# Side-chain chemistry between a minibinder and a Listeria WXG100 protein

A helical surface that mixes greasy and polar side chains poses a chemical problem: a binder must cover the hydrocarbon without stranding charged or hydrogen-bonding groups away from water. The target here, a WXG100 family type VII secretion target protein from Listeria, presented such a surface, with leucines, methionines and phenylalanines interspersed among acids, amides and hydroxyls. The effect of each sequence change was inferred from computer predictions, so neither the structures nor the outcomes were measured.

Target sequence: MANGTNINTTEVTQKTQAIVTSLMQNQNKMLSDYNNMKNQFIESEGEFKEKFLQQMGEEQRSLESTIKLLIRVAKFIEESTTSYQETDKKIGQMYEKRRK

Starting minibinder, 75 residues: MRELLDLLDKYISIREAFFREVGKTNPIYRESLKTQARNLLFILNVIVELFGDDSPEFQRRERDIRSRIIRIINA

Predicted complex (target, then binder):
Amino acid sequence: MANGTNINTTEVTQKTQAIVTSLMQNQNKMLSDYNNMKNQFIESEGEFKEKFLQQMGEEQRSLESTIKLLIRVAKFIEESTTSYQETDKKIGQMYEKRRK
Amino acid sequence: MRELLDLLDKYISIREAFFREVGKTNPIYRESLKTQARNLLFILNVIVELFGDDSPEFQRRERDIRSRIIRIINA
């Protein structure tokens, strides 16, 4: 965040909450999509089956870790923004940009 | 984060290769690859929302990754 900027903390909190909700919903969809694709390949036969299943396993783990990371980052931003709102209220009463 | 864009670049590259090997000839795998590409697009949009900046490098990488994902979605 930029130093000394005026940030609409309510708007940031609302957007961050929407992002967290979307990430959690898409995490479930991605797992379901992977399982459906895996089941399709298990039932099919062909020379690419082993290579595809190996890649799907590696990709699923990596993407799940990425989604979890993004959820943690978004939640951290939400919590930090909420704490900033409380701190800003107190500081606004005692502290009037005395740093120049 | 550059690291997250590097991961997306890797993910889309793997799907491009996989689409070339099996997606052209098997419509079931093609639709699954498109679904996964849509998931990557969602992740890219979140990365841009959380970390995006105006640097030419970030914008160029985002545009490149986005166009490659969309190409698979529309294939």

The binder met the target through its helices 1 and 2. In each trial, a script applied one or more edits to the incumbent, the best design up to that point, and the variant was compared with it. All edited positions belong to the binder.

## The Gln40 edge and the aliphatic surface

Trial 1 made the edit Ile28→Lys in helix 2 and came out level with the incumbent in the prediction. Isoleucine had rested against target Gln40, whereas lysine only grazed it, and binder Val22 picked up a contact with target Phe41. The position seemed to tolerate a charge, perhaps because a flexible lysine can turn toward water. The starting design remained the incumbent.

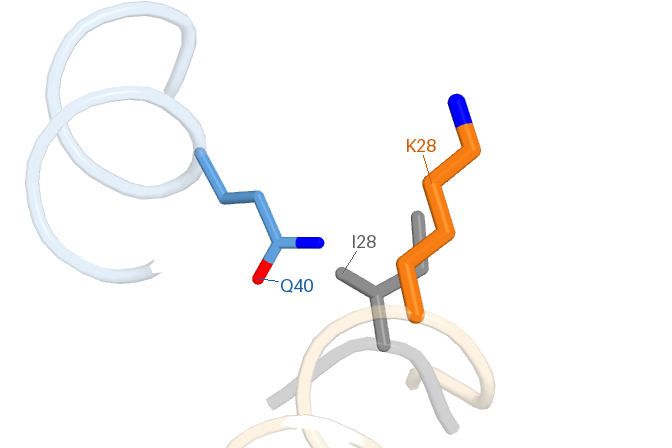
Ile28→Lys beside target Gln40, with the old side chain in gray, the new one in orange and the target's residues in blue. In every panel, a dashed line is a polar contact in that particular model; some don't hold up in repeat predictions, and the text doesn't count them.

In trial 2, Val46→Ile in helix 2 left the prediction essentially unchanged and was not kept. Both side chains lay against target Leu23, so the extra carbon preserved a hydrophobic pairing without finding a new partner. Contacts appeared elsewhere, including binder Phe18 with target Met56, but brought no evident benefit.

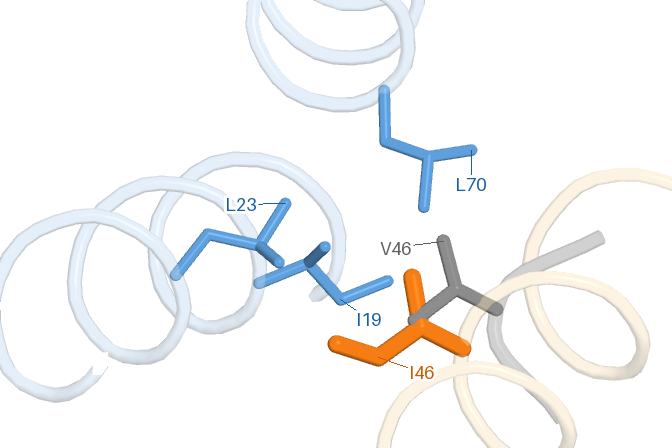
Val46→Ile with target Ile19, Leu23 and Leu70.

Ile28→Gln, in trial 3, also tied with the incumbent. Two amides can hydrogen-bond, but the new glutamine merely brushed target Gln40, while binder Tyr11 gained a hydrogen bond to the backbone of target Leu63. The snugger contact made by isoleucine apparently contributed little. The edit was dropped.

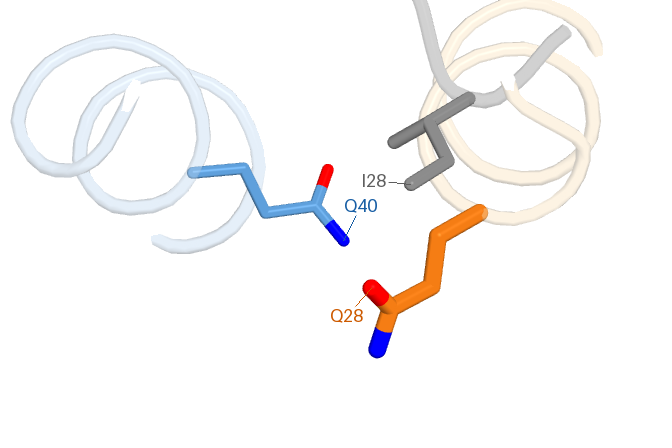
Ile28→Gln beside target Gln40.

Trial 4 introduced Leu4→Met near the start of helix 1, and the variant came out neither ahead nor behind. Leucine had only skimmed target Thr66, Leu69 and Leu70, whereas the longer, more flexible methionine settled against both leucines. Meanwhile, binder Asn39 lost its hydrogen bond to target Asp33. The changes may have offset each other or simply mattered little, and Leu4 stayed.

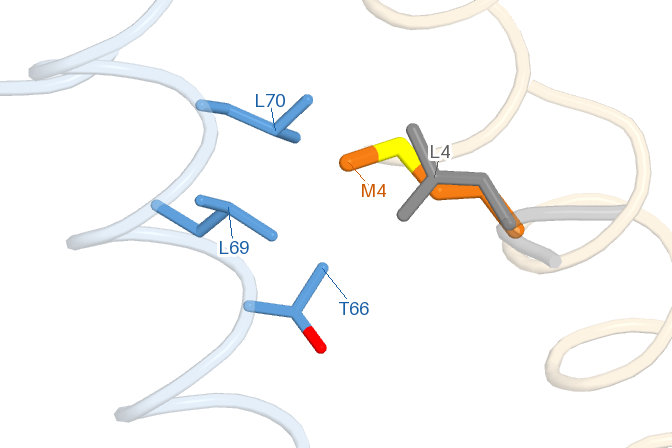
Leu4→Met with target Thr66, Leu69 and Leu70.

Leu33→Arg in helix 2, the edit of trial 5, came out behind in the prediction and was rejected. Leucine had made only glancing contact with target Met37, and the variant could not be placed reliably on the target, so the contacts do not explain the loss. A large charged group may have been hard to accommodate near this hydrophobic surface, or may have disturbed the binder's own packing.

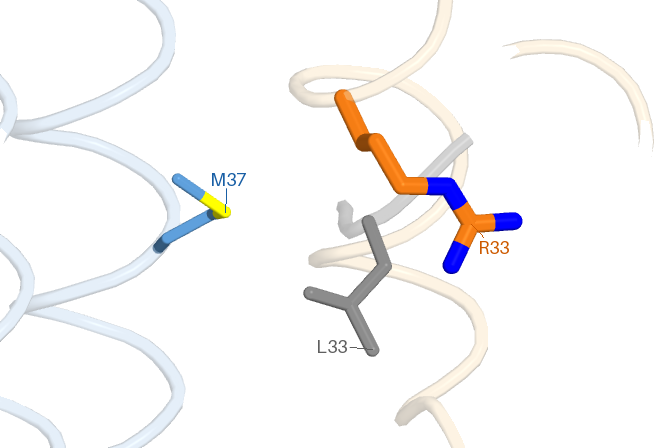
Leu33→Arg with target Met37.

With Ile28→Val in trial 6, the prediction was again about even. The smaller branched side chain kept the contact with target Gln40, and binder Val22 reached target Phe41. Lysine, glutamine and valine had now each stood in for isoleucine, suggesting that position 28 was undemanding in the starting design. Isoleucine was retained.

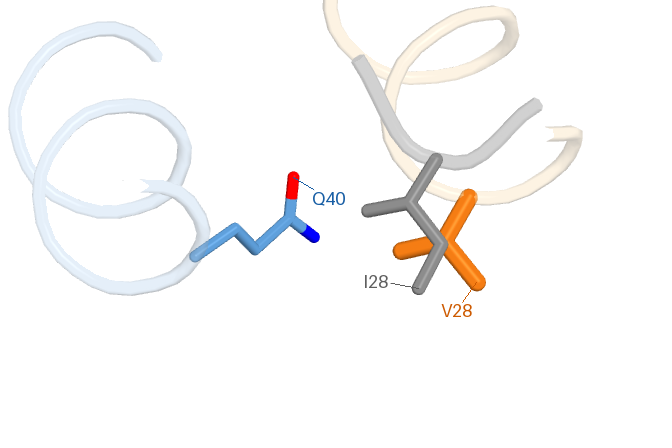
Ile28→Val beside target Gln40.

Trial 7 combined Leu4→Tyr and Glu21→Ser in helix 1 with Val46→Glu in helix 2, and fell behind the incumbent. Beforehand, Leu4 had lain at the fringe of target Thr66, Leu69 and Leu70, Glu21 had grazed target Phe48, and Val46 had leaned on target Leu23. No dependable binding arrangement was predicted for the variant. A carboxylate facing Leu23 was a plausible culprit, since burying an unpaired charge is costly, but the trial did not separate the edits. None was kept.

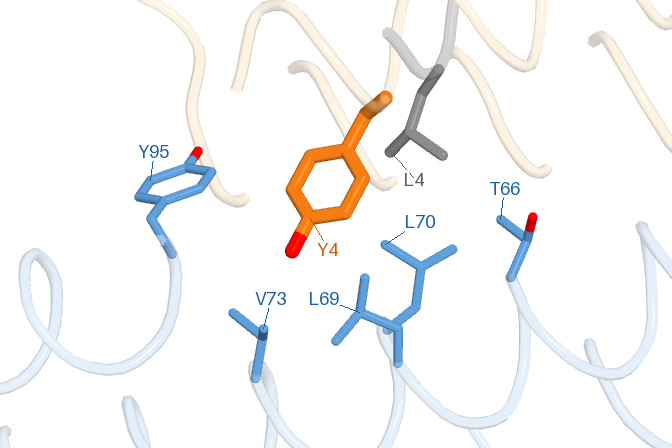
Leu4→Tyr with target Thr66, Leu69, Leu70, Val73 and Tyr95.

## The aromatic cluster and Glu59

In trial 8, Phe18→His in helix 1 came out far ahead in the prediction. Phenylalanine had contacted target Phe52 and Gln55, and histidine kept those partners while adding Phe48. The neighbors also engaged more closely: binder Tyr29 reached target Phe48 and Phe52, and binder Ile28 reached target Phe41, although the hydrogen bond from binder Asn39 to target Asp33 disappeared. The smaller, more polar ring may have helped this particular design settle onto the target's phenylalanines, in which case the gain reflected the fit of the whole region. The His18 variant became the incumbent.

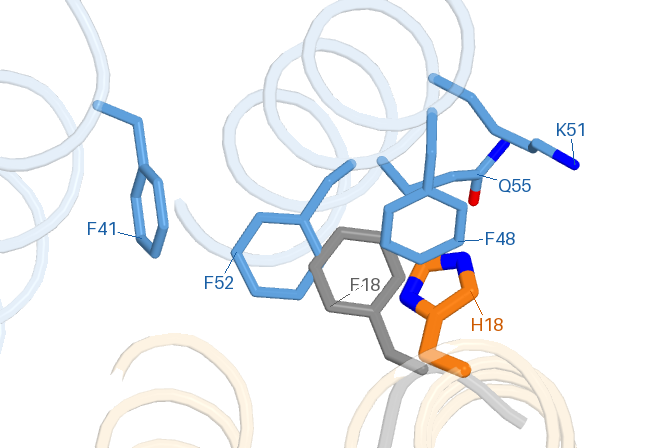
Phe18→His with target Phe41, Phe48, Lys51, Phe52 and Gln55.

Trial 9 tested Tyr11→Phe, also in helix 1, which came out ahead and was carried forward. Tyrosine had lain against target Glu59 and Ser62 and hydrogen-bonded to the serine. Phenylalanine gave up that bond, kept both neighbors and added target Leu63, while binder Gln36 came into contact with target Glu59. A hydrogen bond at an interface often just replaces one to water, so seating a nonpolar ring against the leucine was plausibly worth more than the hydroxyl.

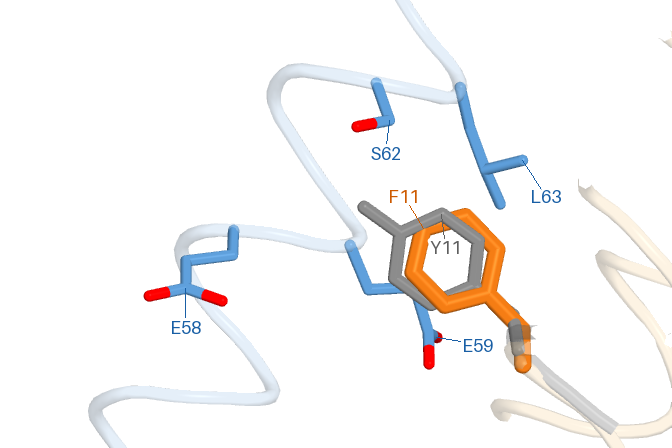
Tyr11→Phe with target Glu58, Glu59, Ser62 and Leu63.

Arg15→Lys and Val22→Ile in helix 1, together with Gln36→Arg in helix 2, came out ahead in trial 10. Lys15 preserved the salt bridge to target Glu59, and Ile22 preserved the contact with target Phe48. Position 36 changed most. Glutamine had touched target Met37 and hydrogen-bonded to Glu59, whereas arginine extended along target Tyr34, Met37 and Met56, hydrogen-bonded to Gln55 and formed a salt bridge with Glu59. Its hydrocarbon stem and charged tip looked well matched to this mixed surface, though the gain could be assigned only to the edits as a group. All three entered the incumbent.

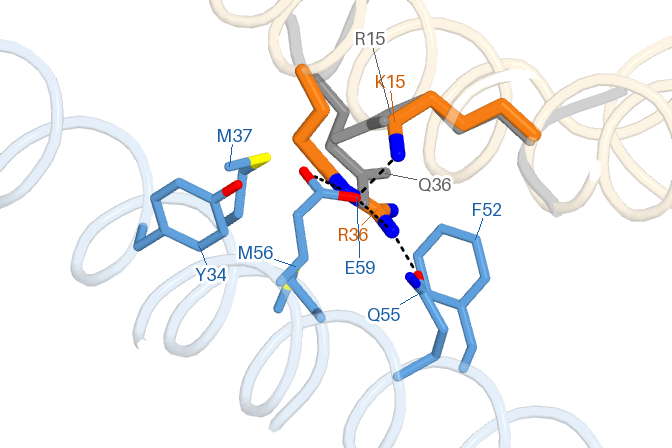
Gln36→Arg and Arg15→Lys with target Tyr34, Met37, Phe52, Gln55, Met56 and Glu59.

## Around Met37 and Gln55

Trial 11 brought together Glu21→Lys in helix 1 with Ser32→Asn and Phe42→Val in helix 2, and the variant came out behind. Position 21 stayed against target Phe48 despite the charge reversal. Asn32 kept target Met37 and Phe52 but lost the contact that serine had made with Phe41. Val42 reached only target Asn26, where phenylalanine had also covered Ser22 and Leu23, and binder Ile43 moved from target Leu70 to Leu63. Thinner hydrophobic coverage was a reasonable explanation, although no edit was isolated. The set was discarded.

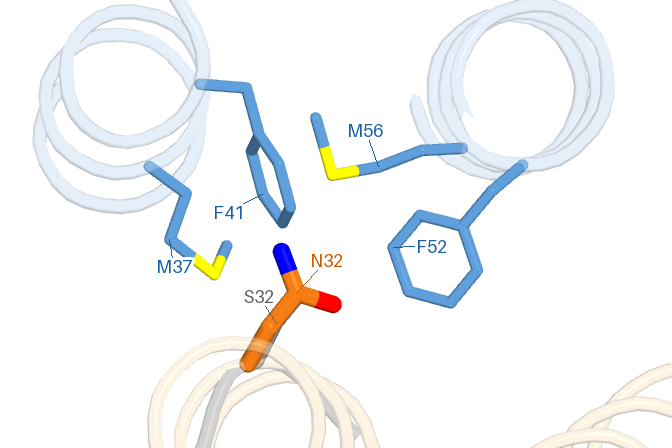
Ser32→Asn with target Met37, Phe41, Phe52 and Met56.

His18→Phe, Arg36→Gln and Asn39→Ile, combined in trial 12, drew level with the incumbent and were not adopted. In helix 1, Phe18 had the same partners as histidine. In helix 2, Gln36 retained target Met37 and Met56 but lost Tyr34 and the polar links to Gln55 and Glu59. Ile39 added target Tyr34 to the Met30 contact that asparagine had made, while binder Ile43 lost target Leu70. The new hydrophobic contact at position 39 may have compensated for the losses. In this combination, at least, the Arg36 salt bridge was dispensable.

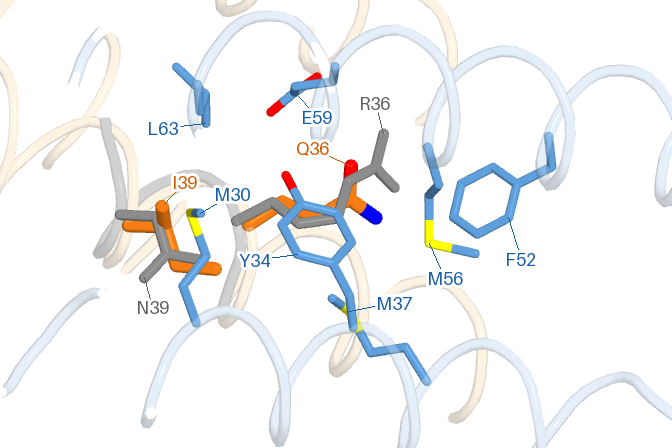
Arg36→Gln and Asn39→Ile with target Met30, Tyr34, Met37, Phe52, Met56, Glu59 and Leu63.

Trial 13 made Arg36→Leu alone, and the prediction placed it behind the incumbent. Leucine sat against target Asp33, Tyr34 and Met37, no longer reaching Met56 and unable to bond to Gln55 or Glu59. Binder Ser32 lost target Phe52, and binder Thr35 lost target Met37. New hydrogen bonds, including one from binder His18 to target Gln55, did not make up the difference. Since both arginine and glutamine had served here, the position appeared to prefer an unbranched stem with a polar end. Arg36 was kept.

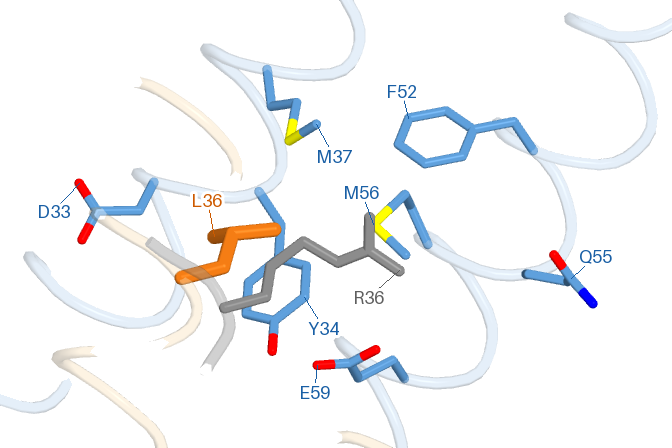
Arg36→Leu with target Asp33, Tyr34, Met37, Phe52, Gln55, Met56 and Glu59.

On its own in trial 14, His18→Phe made no appreciable difference. The ring stayed on target Phe52 and Gln55 and exchanged Phe48 for Lys51. This edit reversed the one that had brought a large gain in trial 8, and the contacts do not account for the asymmetry. The intervening edits may have steadied the interface enough for either ring to serve. His18 remained in place.

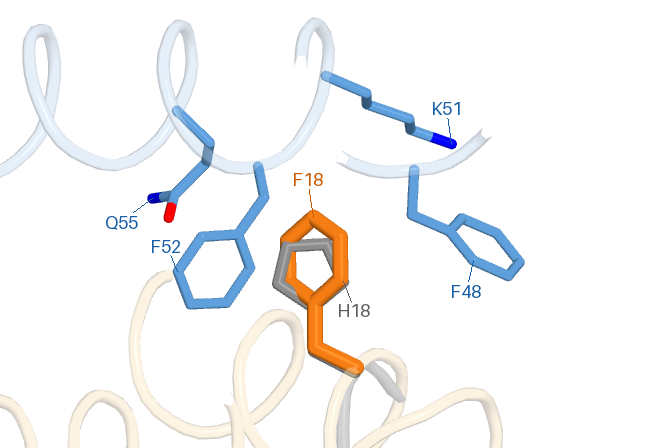
His18→Phe with target Phe48, Lys51, Phe52 and Gln55.

In trial 15, the helix 2 edits Ile28→Glu, Thr35→Ile and Arg36→Tyr came out far behind. Glu28 still touched target Phe41, and Ile35 added target Tyr34 to the Asp33 and Met37 contacts of threonine. Tyr36 left the methionines and lost the salt bridge, instead lying against target Glu59 and Leu63 and hydrogen-bonding to Ser62. The binder shifted on the target, with its Leu7 losing target Ser62 and its Phe11 losing target Glu59 and Ser62. The rigid tyrosine may have displaced Phe11 from that surface, but the other edits could have contributed. The incumbent stood.

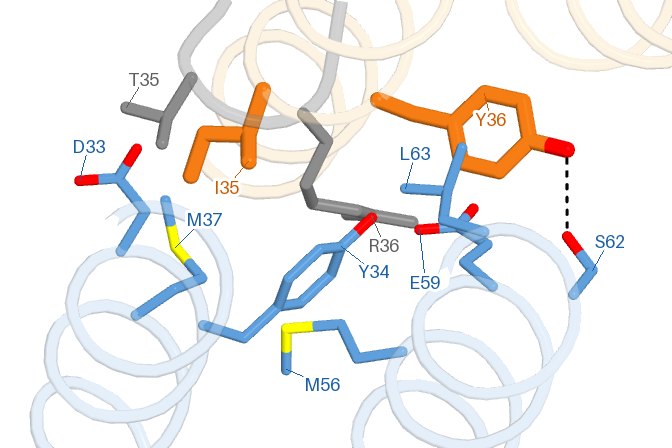
Arg36→Tyr and Thr35→Ile with target Asp33, Tyr34, Met37, Met56, Glu59, Ser62 and Leu63.

## The binder loop and the surface from Gln60 to Ile77

Trial 16 applied Leu4→Tyr by itself in helix 1 and finished even with the incumbent. The ring made firm contact with target Thr66, Leu69 and Leu70, which leucine had only skimmed, and binder Phe51 gained target Leu70. As with methionine, fuller coverage here brought no predicted advantage, and Leu4 was retained. The result also made tyrosine a less likely cause of the loss in trial 7, although the surrounding design had since changed.

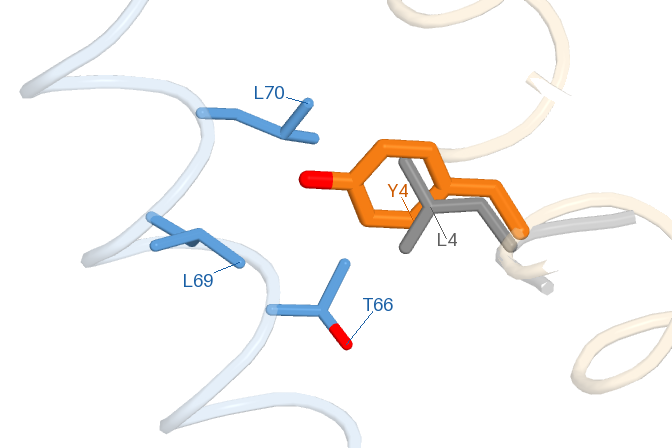
Leu4→Tyr with target Thr66, Leu69 and Leu70.

Asn26→Asp, in the loop between binder helices 1 and 2, left trial 17 at a draw. Neither residue made a persistent contact with the target. The two are similar in shape, and the added charge presumably remained in water. The edit was not carried forward.

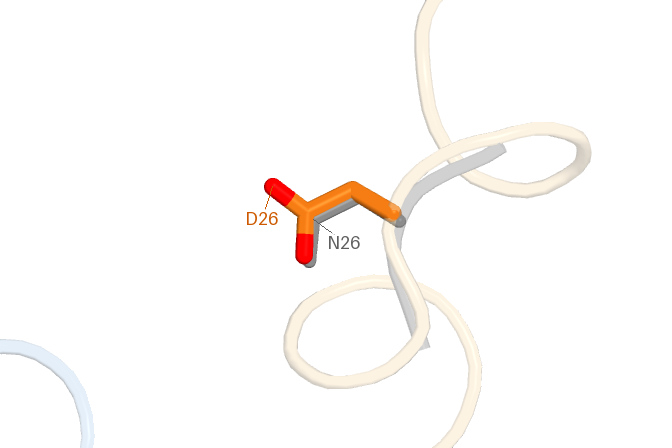
Asn26→Asp, with no target residue near enough to be drawn.

Trial 18 combined Tyr29→Phe, Arg36→Lys and Ile43→Val, all in helix 2, and came out far behind in the prediction. Phe29 kept target Phe41 and Phe52 but lost Phe48, as did binder His18. Lys36 hydrogen-bonded to target Gln60 and kept none of arginine's partners. Val43 only grazed target Thr66 and Leu70, where isoleucine had nestled against Ile67 and Leu70. Binder Leu7 and Ile14 also lost contacts, and gains elsewhere did not compensate. Each edit looked conservative, yet together they apparently loosened several regions at once. Their separate shares were unresolved, and none was kept.

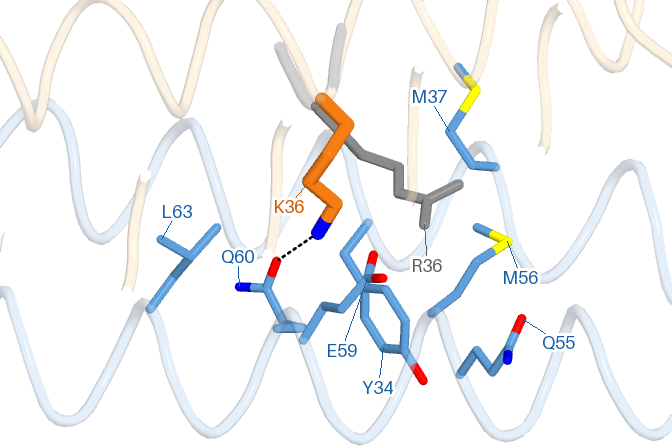
Arg36→Lys with target Tyr34, Met37, Gln55, Met56, Glu59, Gln60 and Leu63.

With Leu50→Tyr in helix 2, trial 19 came out behind. Leucine had fitted among target Ile19, Leu70 and Ala74. Tyrosine kept Ile19 and Ala74, reached Ile77 and hydrogen-bonded to Thr16, but gave up Leu70. Binder Phe51 took up that contact, while binder Phe42 lost target Ser22. The larger ring probably fitted this aliphatic hollow less well, despite its new hydrogen bond, and Leu50 was retained.

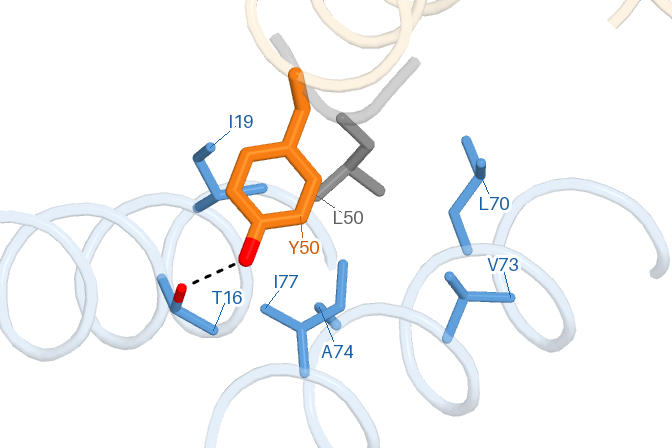
Leu50→Tyr with target Thr16, Ile19, Leu70, Val73, Ala74 and Ile77.

## The resulting interface

The best design overall was the one from trial 10, carrying Tyr11→Phe, Arg15→Lys, Phe18→His, Val22→Ile and Gln36→Arg. It came out far ahead of the starting design, and its interface was predicted with confidence.

Final sequence: MRELLDLLDKFISIKEAHFREIGKTNPIYRESLKTRARNLLFILNVIVELFGDDSPEFQRRERDIRSRIIRIINA

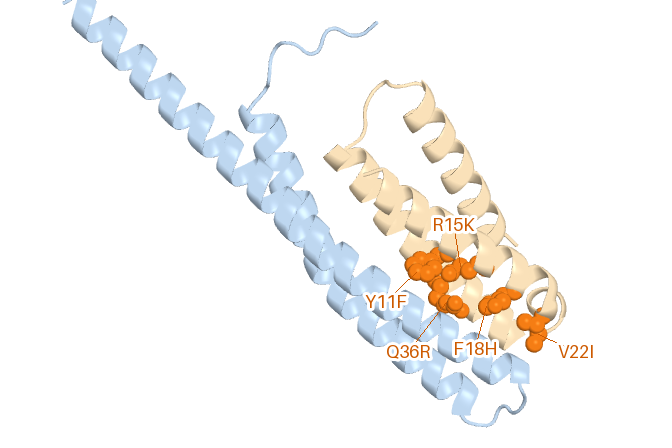
The final complex, with the target in pale blue, the binder in pale orange and the side chains that differ from the start as orange spheres.

The predictions favored close coverage of the target's Phe41, Phe48 and Phe52, supplied by binder Tyr29, a ring at position 18, and neighbors including Ile22, Ser32 and Leu33. Histidine at position 18 was much preferred in the starting design, though phenylalanine later served about equally well. At position 11, beside target Leu63, phenylalanine was favored over tyrosine.

Near target Glu59, the favored design placed a positive charge at position 15 and arginine at position 36, whose stem lay along the target's methionines. Glutamine at 36 was tolerated alongside Ile39 and Phe18. Leucine there was disfavored on its own, and tyrosine and lysine appeared only in combinations that fell far behind.

Across target Ile19, Leu23, Ile67, Leu70 and Ala74, the predictions favored keeping hydrophobic side chains of the existing size: Phe42, Ile43, valine or isoleucine at 46, and Leu50. They argued against tyrosine at 50 and arginine at 33 and, less directly, against shrinking 42 or 43 or placing an acid at 46. Positions 4, 26 and 28 accepted every single edit tried. Throughout, extra contacts or hydrogen bonds did not by themselves improve predicted binding, which seemed to depend more on keeping the aromatic, mixed and aliphatic regions engaged together.